# Substitutions in a nanobody against a DUF29 family protein

A tyrosine, offering a broad aromatic ring beside a positively charged arginine, sat on a helix of the target, a DUF29 family protein from Cyanobacteriota. The binder was a 125-residue nanobody with three binding loops, CDR1, CDR2 and CDR3. Every structure and binding effect described here was computed rather than measured.

Target sequence: MSPTMMRQFWSLVEGIRANIPVALDDNSLEQWLLRQLRSEQALNYRETAIFSNYIHSRLPLIRELVQEC

Starting nanobody: QVQLQESGGGLVQAGGSLRLSCTTSGFTSARYTMSWFRQAPGEEREFVGAIMWIEGSTSYADSVEGRFTISRDNAKNTFYLQMNSLKTEDTAVYYCARIDGMTSDYERPDEYDVWGQGTQVTVSS

Here is the predicted structure of the unmutated complex.
Amino acid sequence: MSPTMMRQFWSLVEGIRANIPVALDDNSLEQWLLRQLRSEQALNYRETAIFSNYIHSRLPLIRELVQEC
Amino acid sequence: QVQLQESGGGLVQAGGSLRLSCTTSGFTSARYTMSWFRQAPGEEREFVGAIMWIEGSTSYADSVEGRFTISRDNAKNTFYLQMNSLKTEDTAVYYCARIDGMTSDYERPDEYDVWGQGTQVTVSS
């Protein structure tokens, strides 16, 4: 996970924070977030795997950030 | 136990089409990678293509891109390799395989923890 990819992801989360669907289960929320990333850029298979693993590991933090809104 | 079983192999003429199936059992997570590999006599196993099960992204070897398509049926726990425009060079034993997880090293056979027994595909000229 590169610094550029981290910056892209957290910038996305901050921009869509109020719209993140907190009722989804972890797998559905991960897929929803991946779809948002794809709306901003093309992702190849390797990039998708890197983002997917990162999102999976950070879901508790993401859910916490949405609640602070 | 996690198990994989291939089917759908056979003899086909060059230019023809064939669909392979891989039935999975014993999986407890949706976060895995499924792949097809092939092995001609005297050669190493060659990567054919992969699918990220949870998300559906695919990747293919250059030699098959545009001719082969991977798909899945979650309800049947089955994953497919549709092979079109077959060439004699595609003759091999085809294996399905799984990684528990997602990795950028999905083209390496030694990353895979579960393998099927293989199904023979023979393309005649």

Numbering ran sequentially along each chain and followed no antibody scheme. Every substitution was made in the binder and judged against the baseline, the best design up to that point. The first baseline was the starting nanobody, which could not be placed reliably on the target.

Step 1. In a word, the prediction for arginine 31 to alanine in CDR1 together with serine 104 to lysine in CDR3 was worse. The pair removed a positive charge from one loop and added one to another. Neither design had a dependable placement, so no contact explained the loss, and the baseline stayed.

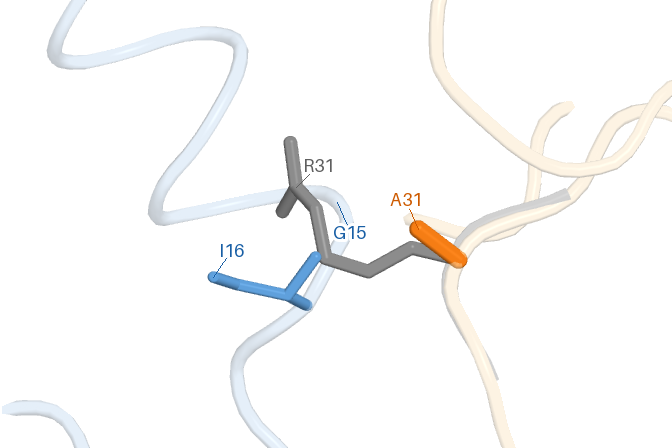
Arginine 31 to alanine, with the old side chain in gray, the new one in orange and target Gly15 and Ile16 in blue. Each close-up shows one of several predicted models, with close polar atoms joined by dashes; only those that persist from model to model count as bonds in the text.

Step 2. After methionine 102 to arginine in CDR3, the binder showed a loss in predicted affinity relative to the baseline. A flexible, nonpolar side chain had become a charged one, but the binding geometry remained too uncertain to say why that hurt. Methionine was retained.

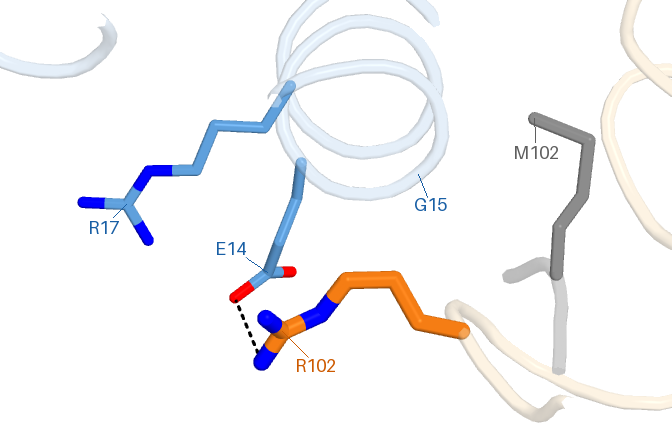
Methionine 102 to arginine, with target Glu14, Gly15 and Arg17.

Step 3. Set against the baseline, the tyrosine 106 to tryptophan variant was predicted to bind more weakly. The larger ring in CDR3 did not settle the nanobody on the target, leaving no contacts to interpret, and it was dropped.

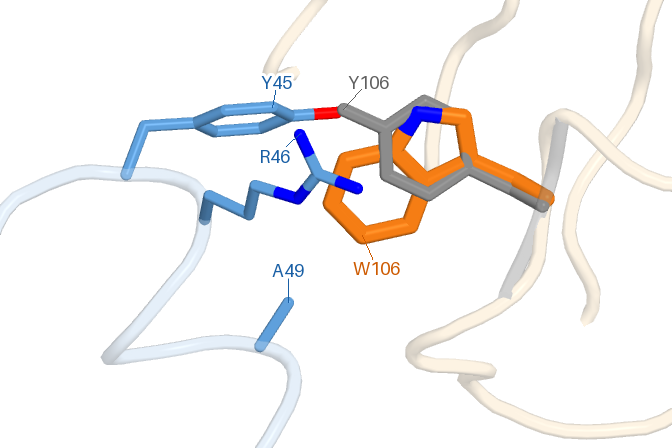
Tyrosine 106 to tryptophan, with target Tyr45, Arg46 and Ala49.

Step 4. According to the structural model, arginine 31 to serine decreased binding. Serine kept this CDR1 position polar but gave up arginine's reach and charge. The placement was still unresolved, and arginine stayed.

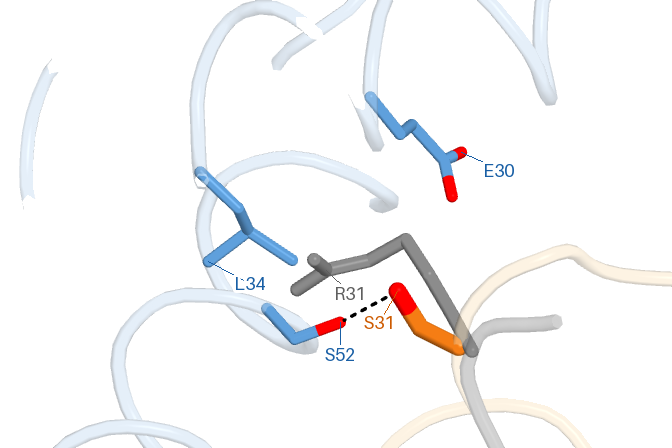
Arginine 31 to serine, with target Glu30, Leu34 and Ser52.

Step 5. For arginine 31 to histidine in CDR1 with methionine 52 to valine in CDR2, the computed verdict was worse. Both side chains became shorter, but with no trustworthy complex and two simultaneous substitutions, neither could be singled out. Both were discarded.

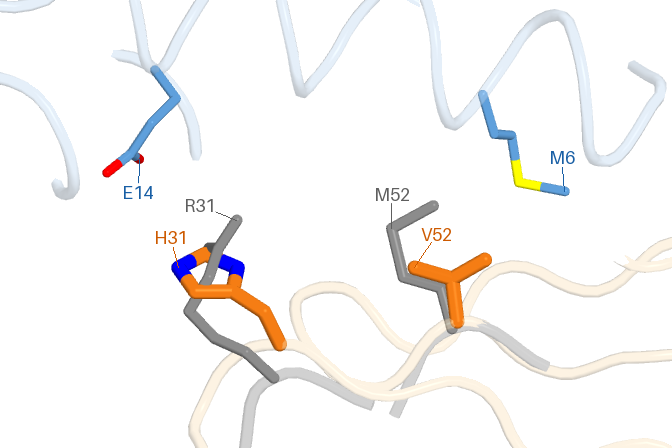
Arginine 31 to histidine and methionine 52 to valine, with target Met6 and Glu14.

Step 6. After arginine 31 to leucine, the binder was expected to lose affinity, and it again lacked a reliable placement. The baseline kept its arginine. Small, polar, aromatic and now hydrophobic replacements had all appeared in poorer variants, suggesting that length or positive charge mattered here.

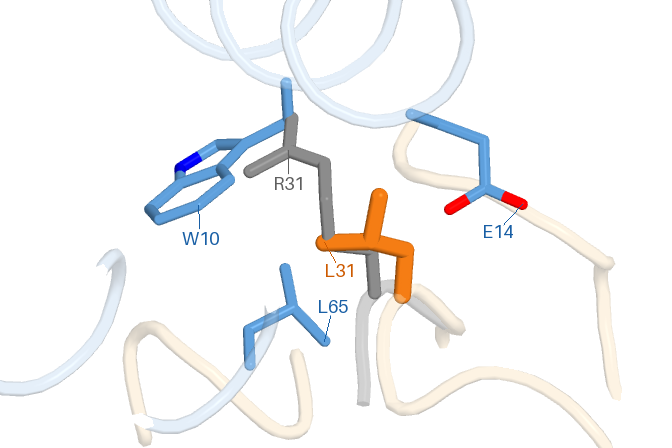
Arginine 31 to leucine, with target Trp10, Glu14 and Leu65.

Step 7. Compared with the baseline, the methionine 52 to glutamine variant was predicted to bind far more tightly. The nanobody now took up a well-defined position, in which its Gln52 lay against target Tyr45 and formed a hydrogen bond to that residue's backbone. Glutamine is about as long as methionine but ends in an amide that can donate and accept hydrogen bonds. That directional link probably helped anchor CDR2. The variant became the baseline.

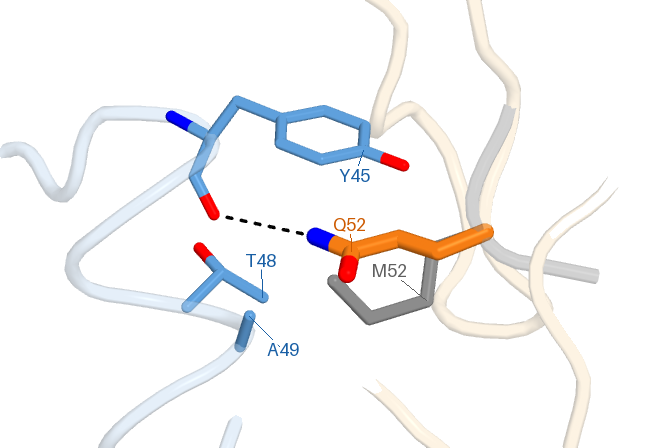
Methionine 52 to glutamine, with target Tyr45, Thr48 and Ala49.

Step 8. In the structural model, isoleucine 51 to tryptophan greatly decreased binding. The isoleucine had only grazed target Tyr45, yet the variant could no longer be placed with confidence. Losing so slight a contact hardly explained the result, though a bulky ring next to binder Gln52 may have disturbed CDR2 in this sequence. The baseline was unchanged.

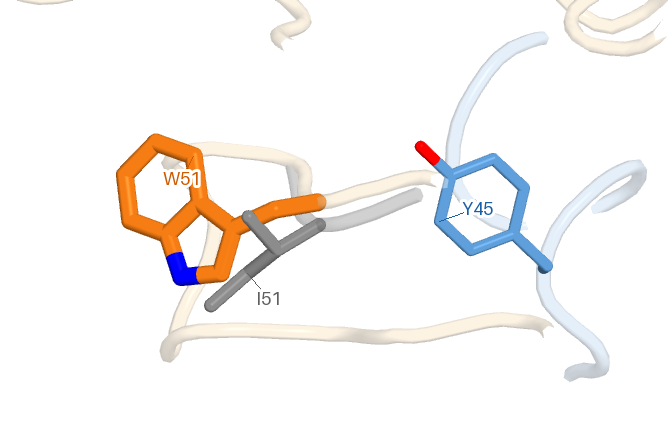
Isoleucine 51 to tryptophan, with target Tyr45.

Step 9. Put briefly, the prediction for glutamine 52 to methionine with serine 57 to valine, both in CDR2, was much worse. The methionine rested on target Tyr45, Thr48 and Ala49 but lacked glutamine's hydrogen bond. The valine pressed against target Tyr45 and Thr48, which the serine had merely brushed along with Arg38. Elsewhere, binder Arg31 left target Asn27 and gained a hydrogen bond to target Asn53, while binder Ile54 lost target Thr48. Read alongside step 7, this suggested that extra nonpolar contact could not replace the bond to the backbone. Neither substitution was kept.

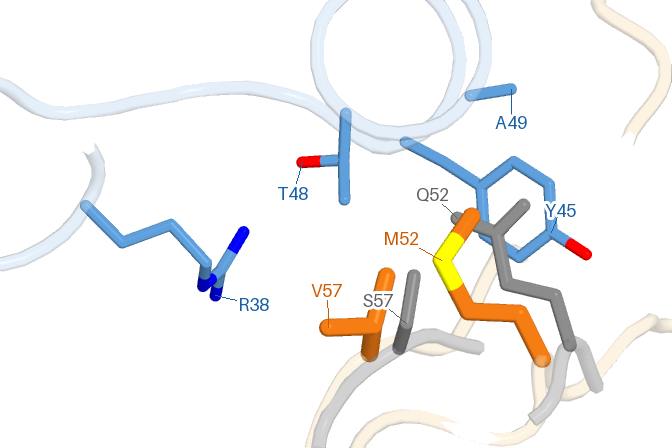
Glutamine 52 to methionine and serine 57 to valine, with target Arg38, Tyr45, Thr48 and Ala49.

Step 10. After tyrosine 106 to aspartate, predicted affinity fell far below the baseline's. The binder's tyrosine had leaned on target Tyr45 and Arg46, whereas the variant had no dependable placement. An acid might seem a natural partner for that arginine, but a short carboxylate probably could not stand in for the flat surface of a ring. Tyrosine stayed.

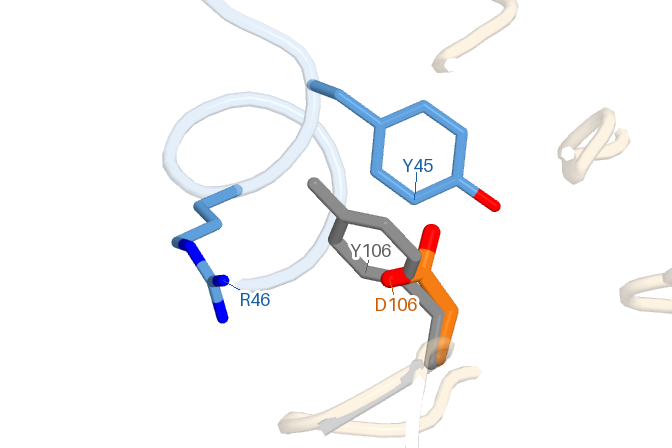
Tyrosine 106 to aspartate, with target Tyr45 and Arg46.

Step 11. The isoleucine 54 to valine variant and the baseline were predicted to bind about equally well. Although one carbon smaller, valine preserved this CDR2 position's packing against target Leu34 and Thr48, so either branched hydrophobic residue seemed adequate. Binder Arg31 lost its contact with target Asn27 at no evident cost. With no clear gain, isoleucine remained.

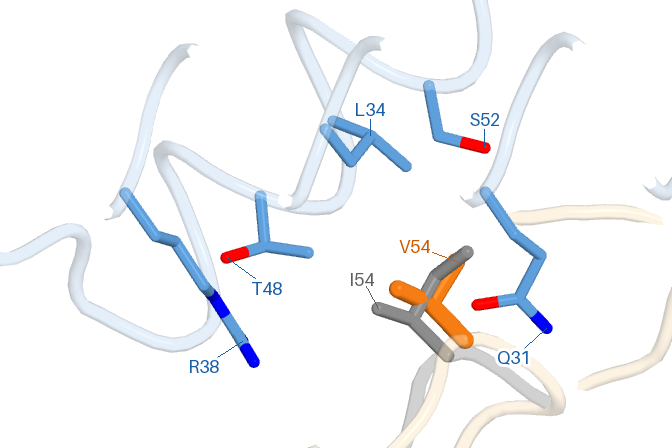
Isoleucine 54 to valine, with target Gln31, Leu34, Arg38, Thr48 and Ser52.

Step 12. As modelled, tryptophan 53 to asparagine in CDR2 sharply decreased binding. The tryptophan had lain across target Asn27 and Glu30, and without it the nanobody's position became uncertain. Even polar residues offer surface for a large ring to cover, and asparagine was probably too small to span them. Tryptophan was retained.

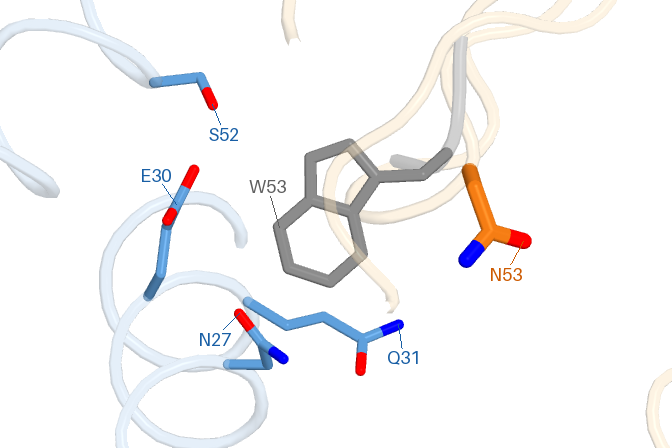
Tryptophan 53 to asparagine, with target Asn27, Glu30, Gln31 and Ser52.

Step 13. For isoleucine 51 to tryptophan with glutamate 55 to leucine, both in CDR2, the computed verdict was far better. Binder Glu55 had made a backbone hydrogen bond to target Arg38. The leucine made one to target Gln31 instead and nestled among target Leu34, Arg35, Arg38 and Thr48. Binder Trp53 also gained a backbone hydrogen bond to target Gln31, and binder Ile54 reached target Glu30 and Ser52. The new tryptophan still only skimmed target Tyr45 and had fared badly alone in step 8, so the leucine accounted for the turnaround. It probably suited a nonpolar patch formed by target Leu34 and the carbon stems of the arginines. Leucine was never tried alone, which left the tryptophan's contribution open. Both entered the baseline.

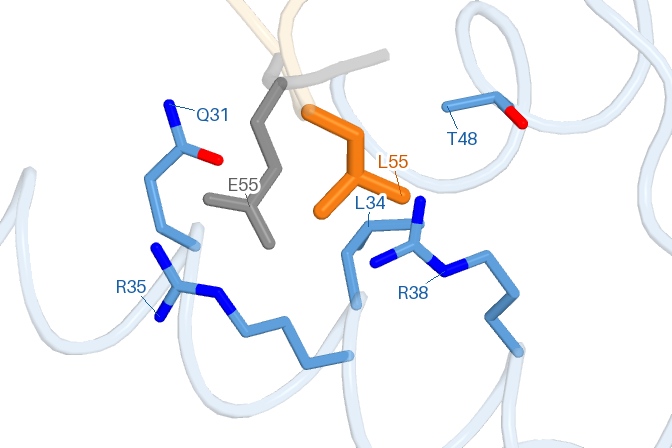
Glutamate 55 to leucine, with target Gln31, Leu34, Arg35, Arg38 and Thr48.

Step 14. After alanine 50 to tyrosine in CDR2 and tyrosine 106 to valine in CDR3, the binder showed a large loss in predicted affinity. Both original residues had touched target Tyr45, and the variant had no reliable placement. Crowding at binder position 50, the missing ring at 106, or both could have been responsible. The pair was discarded.

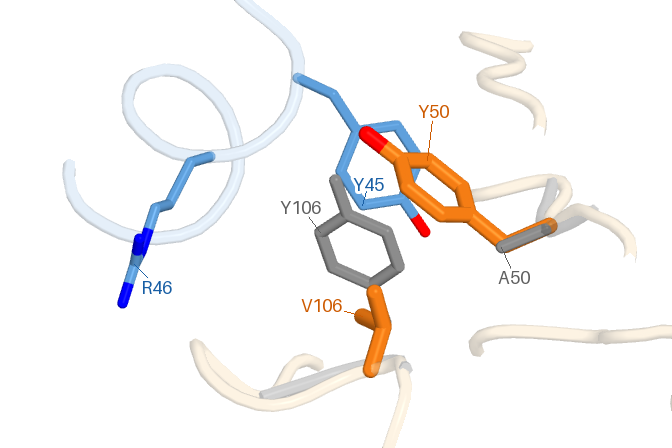
Alanine 50 to tyrosine and tyrosine 106 to valine, with target Tyr45 and Arg46.

Step 15. Against the baseline, the glutamine 52 to phenylalanine variant was expected to bind far more weakly. A ring might have been thought to stack on target Tyr45, but no convincing complex emerged. Phenylalanine added bulk and removed the amide that had bonded to the target backbone, and either could have unsettled the loop. Glutamine stayed.

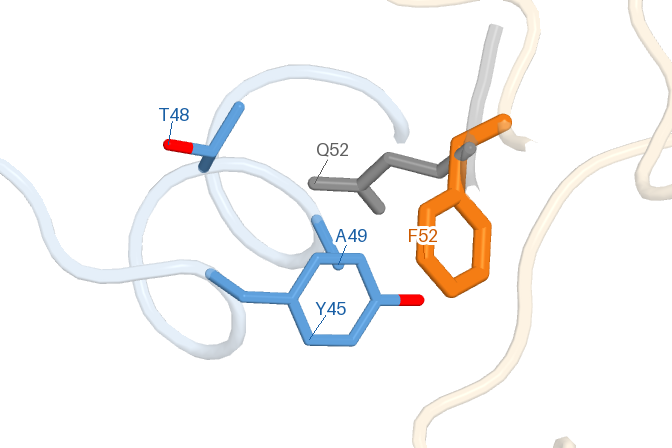
Glutamine 52 to phenylalanine, with target Tyr45, Thr48 and Ala49.

Step 16. According to the structural model, tryptophan 51 to tyrosine with glutamine 52 to methionine greatly decreased binding. Binder position 51 remained at the fringe of target Tyr45, while methionine again traded the hydrogen bond for wider packing over target Tyr45, Thr48 and Ala49. Binder Trp53 lost its contact with target Glu30 and its backbone bond to target Gln31, and binder Ile54 lost target Thr48. Earlier steps made methionine the likelier cause, although this one could not separate the two. Neither was kept.

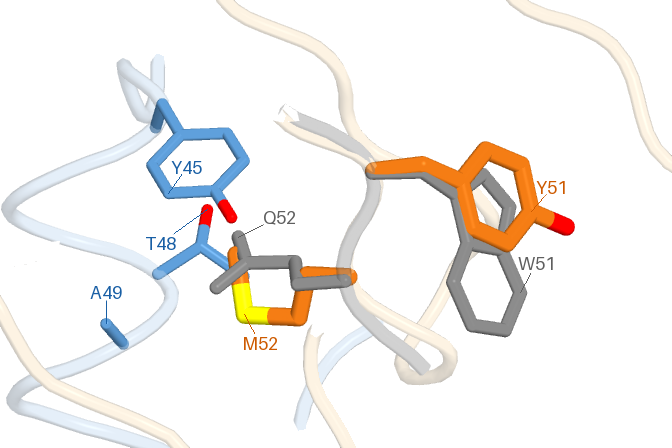
Tryptophan 51 to tyrosine and glutamine 52 to methionine, with target Tyr45, Thr48 and Ala49.

Step 17. In a word, the prediction for tyrosine 106 to histidine was better. In this baseline the binder's tyrosine rested only on target Tyr45, whereas histidine met both Tyr45 and Arg46. Binder Met102 also gained contact with target Ser52. The smaller ring may have let CDR3 sit more snugly while keeping the flat face that aspartate and valine lacked. Histidine was carried forward.

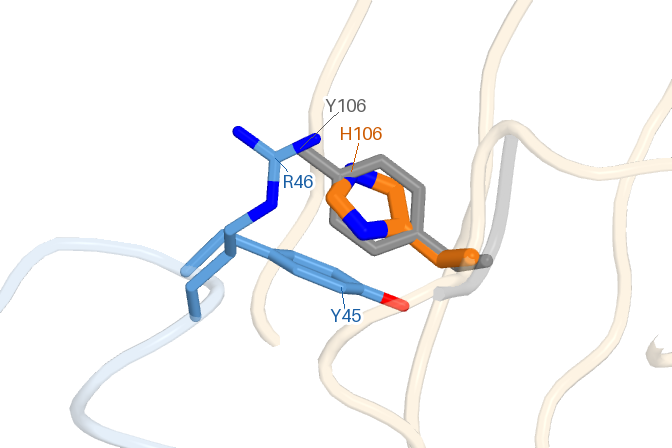
Tyrosine 106 to histidine, with target Tyr45 and Arg46.

The design from step 17 was the best overall, predicted to bind far better than the start and with a confidently modelled interface. It carried isoleucine 51 to tryptophan, methionine 52 to glutamine, glutamate 55 to leucine and tyrosine 106 to histidine.

Final nanobody: QVQLQESGGGLVQAGGSLRLSCTTSGFTSARYTMSWFRQAPGEEREFVGAWQWILGSTSYADSVEGRFTISRDNAKNTFYLQMNSLKTEDTAVYYCARIDGMTSDHERPDEYDVWGQGTQVTVSS

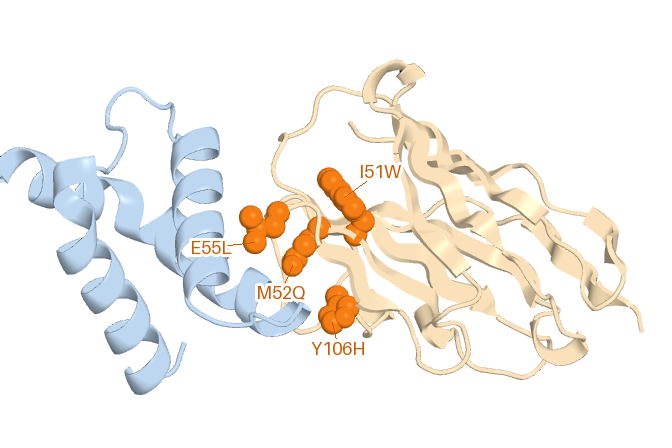
The whole final complex, with the target in pale blue, the binder in pale orange and the side chains that differ from the start as orange spheres.

The predictions favored a binder that surrounded target Tyr45, with glutamine at position 52 bonding to its backbone and a compact ring at 106 touching it and target Arg46. The binder's small Ala50, Ser57 and Ser59 completed the enclosure. Around target Leu34, they favored hydrophobic CDR2 side chains: leucine at 55 and isoleucine or valine at 54, with tryptophan at 53 covering target Asn27, Glu30 and Gln31.

Charge pairs flanked this core in the final model, where binder Arg31 formed a salt bridge with target Glu30, and binder Glu107, never varied, formed one with target Arg46. Binder Met102 and Ser104 added packing and backbone hydrogen bonds, the latter to target Asn53 and Arg46 respectively. The predictions disfavored nonpolar residues at binder position 52, removing the ring at 53 or 106, and tryptophan at 51 without leucine at 55. Replacing binder Arg31 or putting arginine at 102 also looked unfavorable, though that evidence came only from designs whose placement was uncertain.